The binder covers a patch of helix, strand and loop on a glycosyltransferase family 32 protein from Vibrio metschnikovii, where aromatic and polar side chains lie beside exposed backbone. It is a nanobody of 120 residues, numbered sequentially along the chain. All structures here are computed, and every statement about binding is a prediction drawn from them, not a measurement.

Target sequence: MNKTIHAIWLGKKMTPLSFACVDDWHKQGYTVRVWTEQDEQIIHWIECCEFAQACFRRGLYAFVTDYLRLKVLQAYGGLYLDTDVTIQKDPFYLFNNCKFSVGYEDNNHLGTAIIYSDSNSIILQALIDFYEIEILSSSLYMGPGIMTEIVINRHWQEKEKVCLYSPDYFYAYQGEALSFHKPENSHLIHWFQHSWKNPRKEVYLKSKHLSLMGRFYVWQKSLFRFKRNK

Starting nanobody: EVQLVESGGGLVQPGGSLRLSCTTSTSIFKIFAMGWYRQAPGKQRELVASINSDGSPIYADSMKGRFTISRDNARNTVFLEMNNLTTEDTAVYYCNAQIVGRNGLISIYWGQGTQVTVSS

The predicted pose of the binder on its target:
């Protein structure tokens, strides 16, 4: 089992929370590797995926890293964590008997903030193929939606040893202000940061598979979208 | 052992309706979600609808507005109400259950399938 923790950070400065989370992983004694655009391999992988390249040019780094985390895991294996995840208990024994592992982030979707994988997982390859071949003609563009589609809806979890964990293991925090009580089984906590998506920056994501009239409709709707606190 | 028993399939004319049901044979394990998938001849099995333990449904985009998934927790039964059926809805419909074990792992179980045939 590879016990390396991988994180990816693109753009300018790492936020205080992200820095603190990564620093804490080091202080707990884990082997940690943080990938950035200074790494030639990261740039190479972006250039090999049209979706990732288009997102990178538009500053949509969250969607670039949705792809890159899969490439990192295919190359090296181990555990990918978003930089807003904290380690409550050592998680690695949870992965002992599986080639691929994720958890449900809510009752409906598998999350992508926390991914364990062997480098030779066929689910990793299926996910990478979706990003490299299919995503530009698909209405799916969000990491959790793509993960759920491949693993659950297309039955890839039946094709190798997969560990799917219930939400209390990795995703117990749902945005509570002062009332959050950590379940005993929580090994990881994804602290879910608010992000205000710029509708104009997201037009590409929503319209990439549509006709010209459909693209105009999405553009018009993105101008009038109400922002909501989640 | 978990077993899923499906019923309600059959032959129906285009524009007609059917109600599928699926009952789990055990109440020992916590059910995370139940759902319906279908497989037409020569095609891959695809999601139709899913419903979690709190009653929240998910529908495949092509099924929105025509199909309704619901759940009777007292009888551990999930239903699929299918309306305005077309010949494209002809398939074997499979019940699916996702069950949470004591170690937090979710195991997925399938029924044997029930045939739905839409033809005039």
């Amino acid at each position: 089992m590879n016990k390396t923790i991988h994180a990816i950070w693109l753009g300018k400065k790492m936020t205080p929370l992200s820095f603190a989370c990564v620093d804490d992983w080091h202080k707990q004694g884990y082997t940690v590797r943080v990938w950035t655009e200074q790494d030639e391999q990261i740039i190479h992988w972006i250039e090999c995926c049209e979706f990732a390249q288009a997102c990178f040019r538009r500053g949509l780094y969250a969607f670039v890293t949705d792809y890159l985390r899969l490439k990192v895991l295919q190359a090296y294996g181990g555990l990918y964590l978003d930089t807003d995840v904290t380690i409550q208990k050592d998680p690695f024994y949870l992965f002992n008997n599986c080639k691929f592992s994720v958890g449900y982030e809510d009752n409906n979707h598998l999350g992508t903030a926390i991914i364990y994988s062997d480098s030779n997982s066929i689910i990793l390859q299926a996910l990478i193929d979706f990003y490299e071949i299919e995503i530009l003609s698909s209405s799916l563009y969000m990491g959790p939606g793509i993960m759920t589609e491949i693993v659950i809806n297309r039955h890839w979890q039946e094709k190798e040893k997969v560990c799917l964990y219930s939400p209390d293991y990795f995703y117990a925090y749902q945005g509570e202000a002062l009332s959050f009580h950590k379940p005993e089984n929580s090994h990881l906590i994804h602290w879910f940061q608010h992000s205000w998506k710029n509708p104009r920056k997201e037009v590409y994501l929503k319209s990439k598979h549509l006709s010209l009239m459909g693209r105009f409709y999405v553009w018009q709707k993105s101008l009038f979208r109400f922002k909501r606190n989640k | 052992e978990v077993q899923l028993v499906e019923s309600g399939g059959g032959l129906v004319q285009p524009g007609g309706s059917l109600r599928l049901s699926c009952t789990t044979s055990t109440s020992i394990f916590k059910i995370f979600a139940m759902g319906w998938y279908r497989q037409a001849p020569g095609k891959q099995r695809e999601l139709v609808a899913s419903i979690n333990s709190d009653g929240s449904p998910i529908y495949a985009d092509s099924m929105k507005g025509r199909f309704t998934i619901s759940r009777d927790n007292a009888r551990n039964t999930v239903f699929l109400e299918m309306n305005n059926l077309t010949t494209e809805d002809t398939a074997v419909y499979y019940c699916n259950a996702q069950i949470v074990g004591r170690n937090g792992l979710i195991s997925i179980y399938w029924g044997q399938g029930t045939q739905v045939t839409v033809s005039s």

Each variant is built on the template, the best design so far, and compared with it.

## Variant 1: positions 56 and 98

Serine 56 to glycine in CDR2 comes with glutamine 98 to histidine in CDR3. Ser56 grazes the target's Asn108, and Gln98 hydrogen bonds to its Tyr104. In this mutant, predicted binding is diminished, and the starting design remains the template.

No reliable pose emerges. Histidine may miss the hydrogen bond, or glycine may loosen CDR2; the two effects cannot be separated.

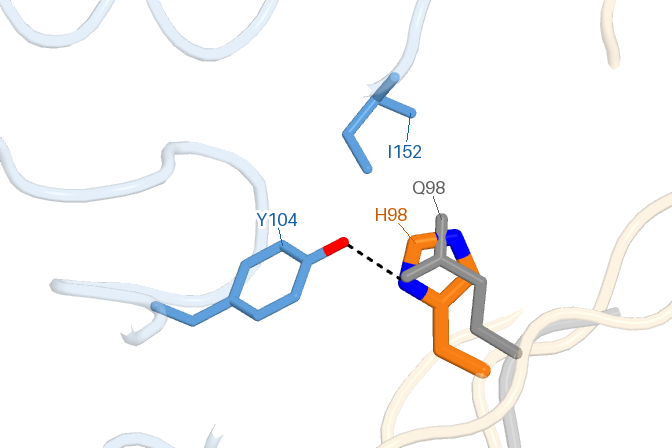
Glutamine 98 to histidine near the target's Tyr104 and Ile152, with the old side chain gray, the new one orange and target residues blue. Each close-up shows one of several predicted models, with close polar atoms joined by dashes; some don't hold up in repeat predictions, and the text doesn't count them.

## Variant 2: positions 32 and 106

Phenylalanine 32 to leucine in CDR1 is paired with isoleucine 106 to valine in CDR3. Phe32 rests against the target's Tyr104, Asn107 and Pro167, while Ile106 lies on Tyr104 and Ser166 and pairs its backbone with Leu164. Predicted affinity improves over the template, and both changes are carried forward.

Leu32 keeps Tyr104 and Pro167 but leaves Asn107. Val106 keeps the old contacts and also packs against Leu164. The binder's Gln98 and Val100 settle onto Tyr104 and Ser166 respectively, and its Ser50 bonds to Asn108, though its Tyr37 leaves His155. Smaller hydrophobic side chains may let the loops sit closer, but neither change can be credited alone.

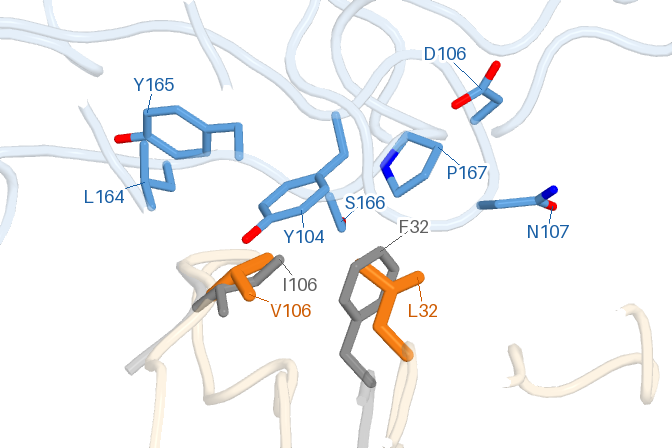
Phenylalanine 32 to leucine and isoleucine 106 to valine, with the target's Tyr104, Asn107, Leu164, Ser166 and Pro167.

## Variant 3: positions 32 and 105

The changes are leucine 32 to tyrosine and leucine 105 to valine. Leu32 sits on the target's Tyr104 and Pro167, and Leu105 on its Cys163 and Tyr165. The binder's predicted hold becomes much looser, so the template stands.

The complex cannot be modelled with confidence. Tyrosine may crowd its site, or valine may be too short to reach across the target's strand.

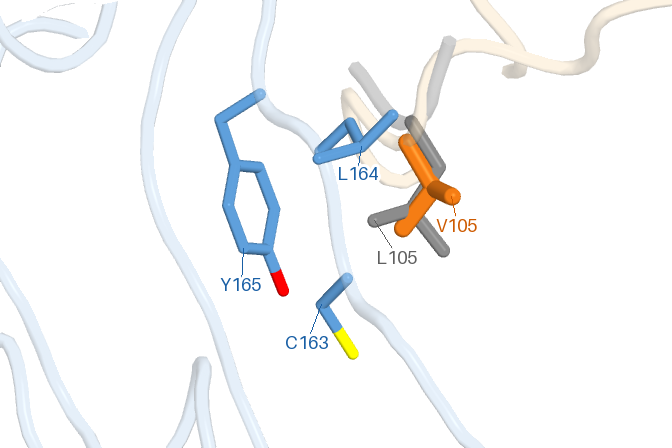
Leucine 105 to valine beside the target's Cys163, Leu164 and Tyr165.

## Variant 4: positions 104 and 105

Glycine 104 to leucine accompanies leucine 105 to tyrosine. The binder's Gly104 bonds backbone to backbone with the target's Ser166, and Leu105 covers Cys163 and Tyr165. The pair is predicted to weaken binding greatly and is dropped.

The nanobody docks differently. Its Leu104 only brushes the target's Tyr104 and Leu164, while its Tyr105 lies on Tyr104, Ser166 and Pro167 and bonds to Asn107. The added bulk probably disrupts the fit of CDR3 along the strand.

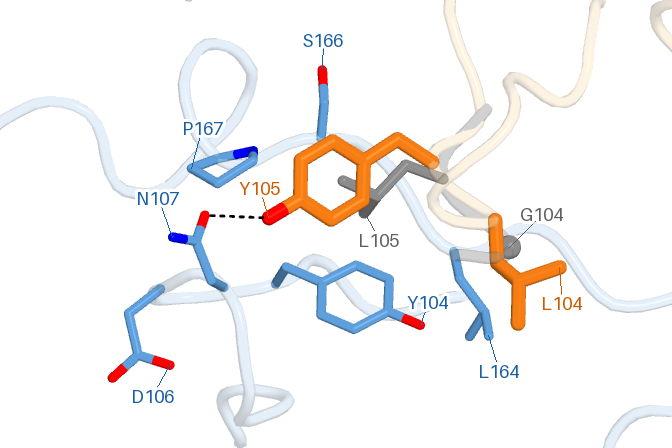
Glycine 104 to leucine and leucine 105 to tyrosine near the target's Tyr104, Asn107, Leu164, Ser166 and Pro167, with the template laid onto the variant's pose.

## Variant 5: positions 103 and 106

This variant combines asparagine 103 to isoleucine with valine 106 to tyrosine. Asn103 makes a backbone hydrogen bond with the target's Tyr169, and Val106 nestles among Tyr104, Leu164 and Ser166. Under these changes, interaction is expected to be strongly disfavoured, and neither is kept.

There is no dependable pose to inspect. Tyrosine may overfill the space at 106, and branched isoleucine may resist a turn that asparagine adopts easily.

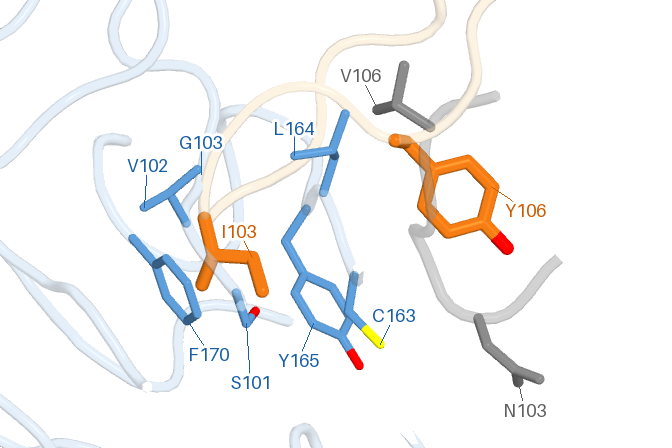
Asparagine 103 to isoleucine and valine 106 to tyrosine, laid onto the template's pose near the target's Cys163, Leu164, Tyr165 and Phe170.

## Variant 6: position 33

Alanine 33 to threonine alters a CDR1 residue in light contact with the target's Asn107 and Asn108. The mutant shows diminished binding in the model and is set aside.

Thr33 finds no stable partner. The binder's Leu32 comes off Tyr104 and Pro167, and its Asn52 stops packing on Asn107, although its Arg45 gains contact with Asn153. The larger, branched side chain seems to displace its neighbours.

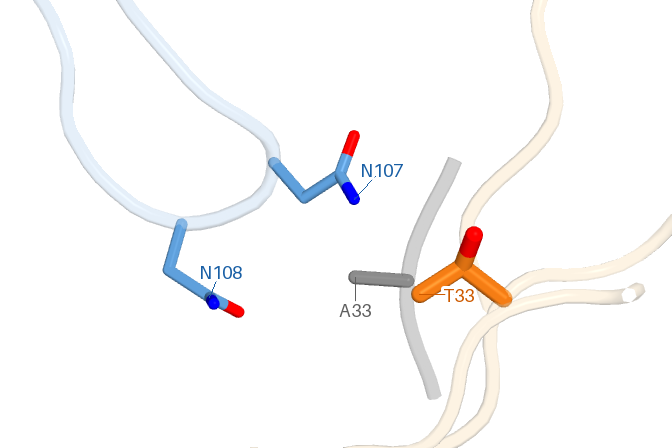
Alanine 33 to threonine beside the target's Asn107 and Asn108.

## Variant 7: positions 32 and 100

Leucine 32 to tyrosine now comes with valine 100 to asparagine. Leu32 contacts the target's Tyr104 and Pro167, and Val100 its Ser166. Computed affinity falls far below that of the template, which is retained.

The model finds no convincing pose. Tyr32 is shared with variant 3, which casts suspicion on it, but a polar residue at 100 could also spoil the packing.

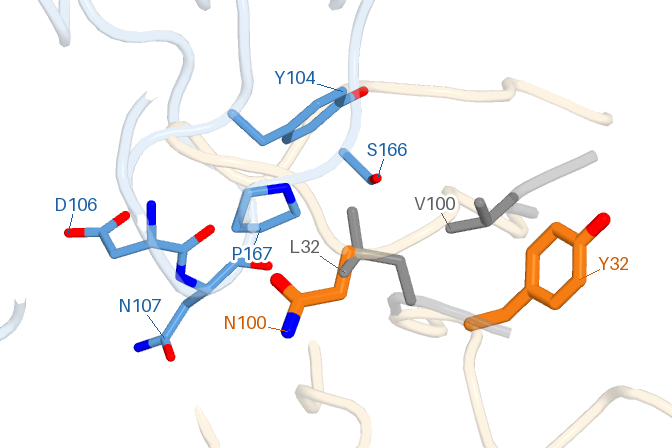
Leucine 32 to tyrosine and valine 100 to asparagine, laid onto the template's pose near the target's Tyr104, Asn107, Ser166 and Pro167.

## Variant 8: position 58

The change is isoleucine 58 to glutamate in CDR2. In the template, Ile58 only skims the target's Asn107, Asn108 and His109. The predicted hold becomes much tighter, and this variant is the new template.

Glu58 packs against His109 and hydrogen bonds to it. The binder's Tyr37 returns to His155, its Arg45 adds a backbone hydrogen bond there, and its Asn52 replaces Ser50 in bonding to Asn108. A carboxylate likely suits this polar loop better than a hydrocarbon, since it can accept a hydrogen bond from histidine.

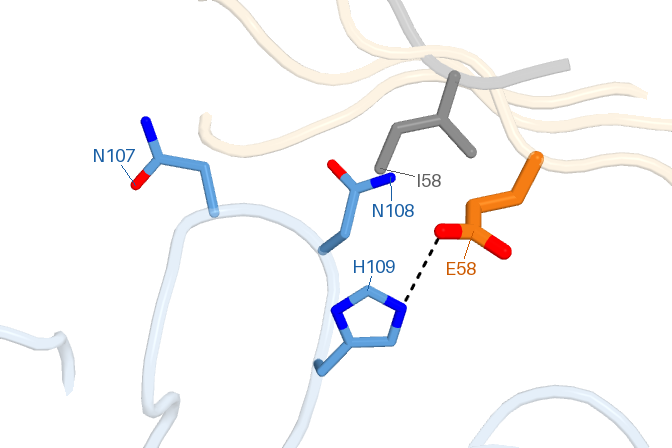
Isoleucine 58 to glutamate, with the target's Asn107, Asn108 and His109.

## Variant 9: position 57

Proline 57 to threonine changes a CDR2 residue with no lasting target contact. It is predicted to weaken binding sharply and is not kept.

Thr57 also stays clear of the target. The binder's Tyr37 leaves His155, its Arg45 trades the backbone bond to His155 for a side-chain one, and its Asp61 loses a bond to Ser139. The effect appears indirect: proline's ring may hold the backbone next to Glu58 in shape.

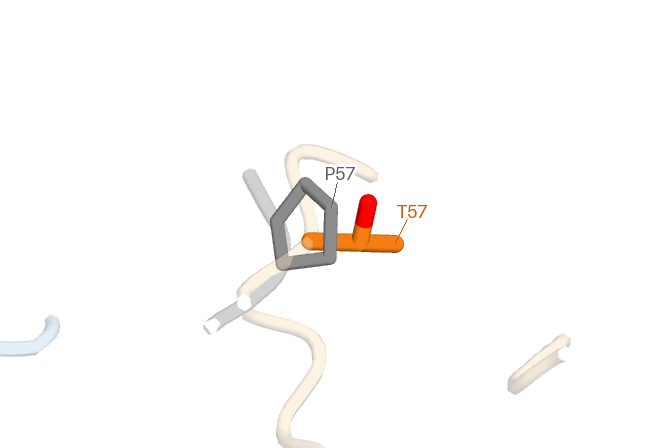
Proline 57 to threonine, with no target residue near enough to draw.

## Variant 10: position 104

Glycine 104 to threonine replaces the CDR3 residue whose backbone pairs with the target's Ser166. Under this variant, interaction is predicted to be heavily disfavoured, and the template stays.

No trustworthy pose is found. As with leucine in variant 4, a side chain here may lack room or forbid a bend that glycine allows.

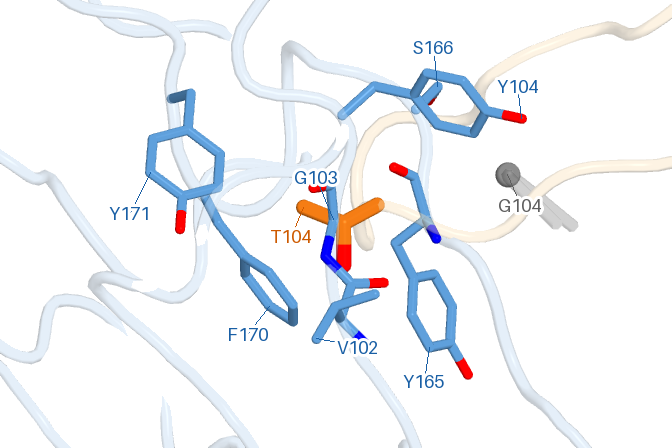
Glycine 104 to threonine, laid onto the template's pose near the target's Tyr104, Tyr165, Ser166 and Phe170.

## Variant 11: positions 32 and 57

Leucine 32 to glutamine is joined by proline 57 to valine. Leu32 leans on the target's Tyr104 and Pro167, while Pro57 has no regular partner. Modelled binding of the mutant is greatly diminished, and both changes are discarded.

Gln32 makes only glancing contact with Tyr104, Ser166 and Pro167, and Val57 makes no steady contact. The binder's Tyr37, Glu58 and Asp61 lose their packing on His155, bond to His109 and bond to Ser139, respectively. Poorer hydrophobic packing and the missing proline could both contribute.

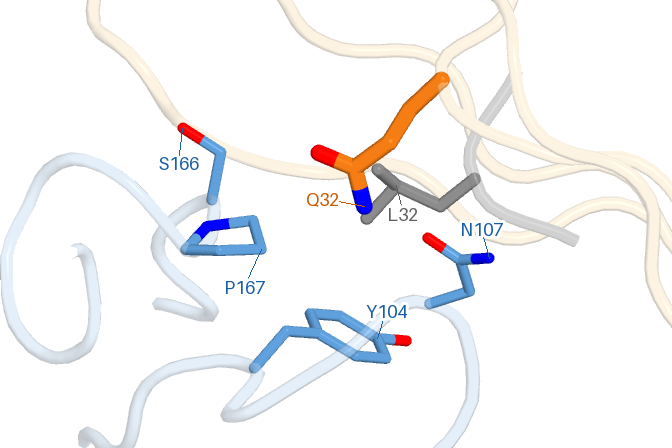
Leucine 32 to glutamine near the target's Tyr104, Asn107, Ser166 and Pro167.

## Variant 12: position 54

Aspartate 54 to serine shortens a CDR2 side chain that hydrogen bonds to the target's Asn107. Predicted affinity stays about level with the template, which remains in place.

Ser54 has no consistent contact. The lost bond seems to be worth little, perhaps because water can replace it.

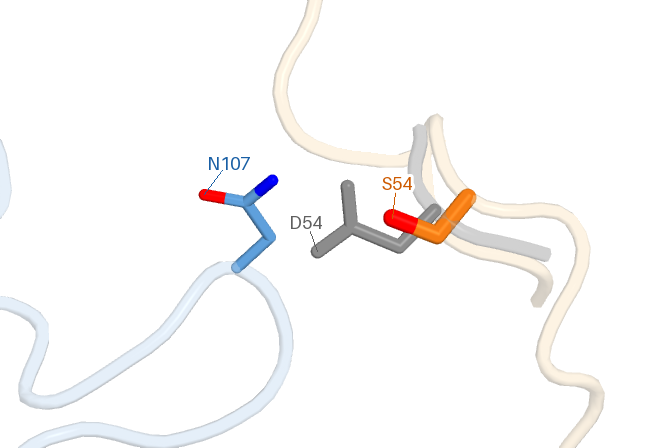
Aspartate 54 to serine beside the target's Asn107.

## Variant 13: position 57

The change is proline 57 to asparagine, at a residue lying away from the target. The computed hold is far looser, so proline is retained.

Asn57 does not engage the target either. The binder's Tyr37 packing and Arg45 backbone bond at His155 disappear, as does its Asn52 bond to Asn108. The similar result with threonine suggests that proline's rigidity is what matters.

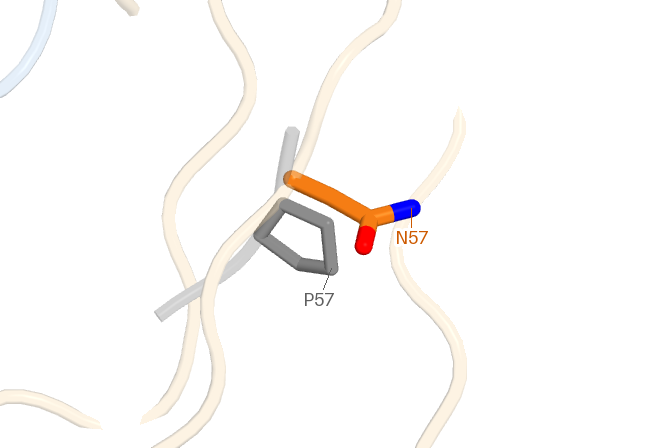
Proline 57 to asparagine, with no target residue within drawing range.

## Variant 14: position 53

Serine 53 to glutamine lengthens a CDR2 side chain that hydrogen bonds to the target's Asn107. It weakens predicted binding and is not adopted.

Gln53 merely grazes Asn107, and the binder's Arg45 backbone bond to His155 and Asp61 bond to Ser139 are lost. Glutamine is probably too long to reproduce serine's close bond.

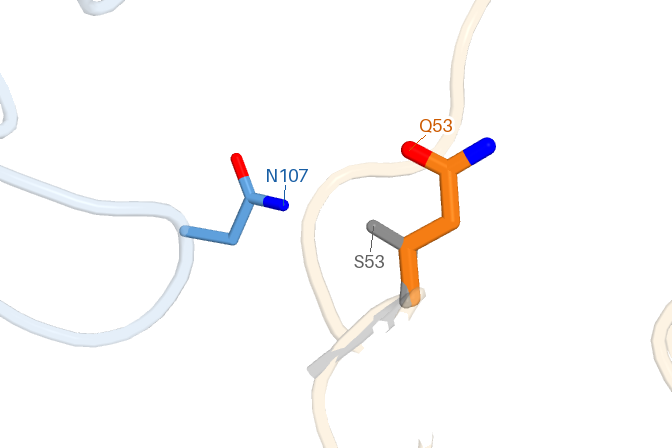
Serine 53 to glutamine beside the target's Asn107.

## What the target wants

The best design is variant 8, which carries phenylalanine 32 to leucine, isoleucine 58 to glutamate and isoleucine 106 to valine. Its interface is modelled with confidence, and it is predicted to bind far better than the start.

Final nanobody: EVQLVESGGGLVQPGGSLRLSCTTSTSIFKILAMGWYRQAPGKQRELVASINSDGSPEYADSMKGRFTISRDNARNTVFLEMNNLTTEDTAVYYCNAQIVGRNGLVSIYWGQGTQVTVSS

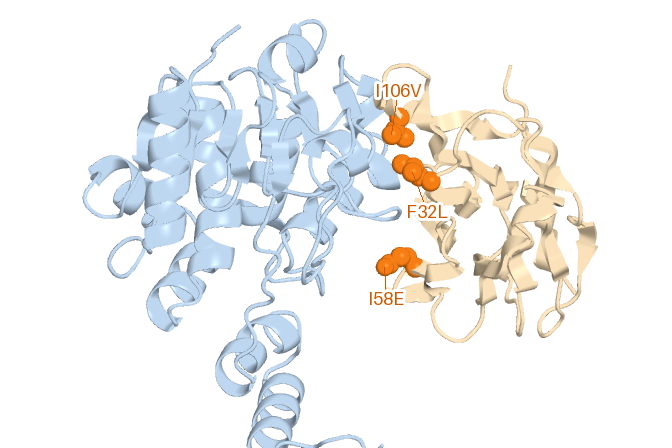
The whole final complex, with the target pale blue, the binder pale orange and the side chains that differ from the start as orange spheres.

The predictions favor a CDR3 that pairs its backbone with the target's Leu164 and Ser166, using glycine at binder position 104. Moderately sized hydrophobic residues suit the surroundings: Leu32, Val100, Leu105 and Val106 cover the patch from the target's Tyr104 to its Cys163, Tyr165 and Pro167. These were changed only in pairs, so their individual shares are uncertain.

The target's polar loop from Asn107 to His109 favors hydrogen-bonding partners, above all glutamate at binder position 58, with a short serine at 53; position 54 tolerates serine in place of aspartate. The framework residues Tyr37, Arg45, Leu47 and Trp110, untested here, cover the target's Asn153 and His155.

The predictions argue against replacing the binder's Pro57 or Gly104 and against enlarging Ala33 or Ser53. Less directly, they discourage tyrosine at 32, 105 or 106 and polar side chains at 32 or 100.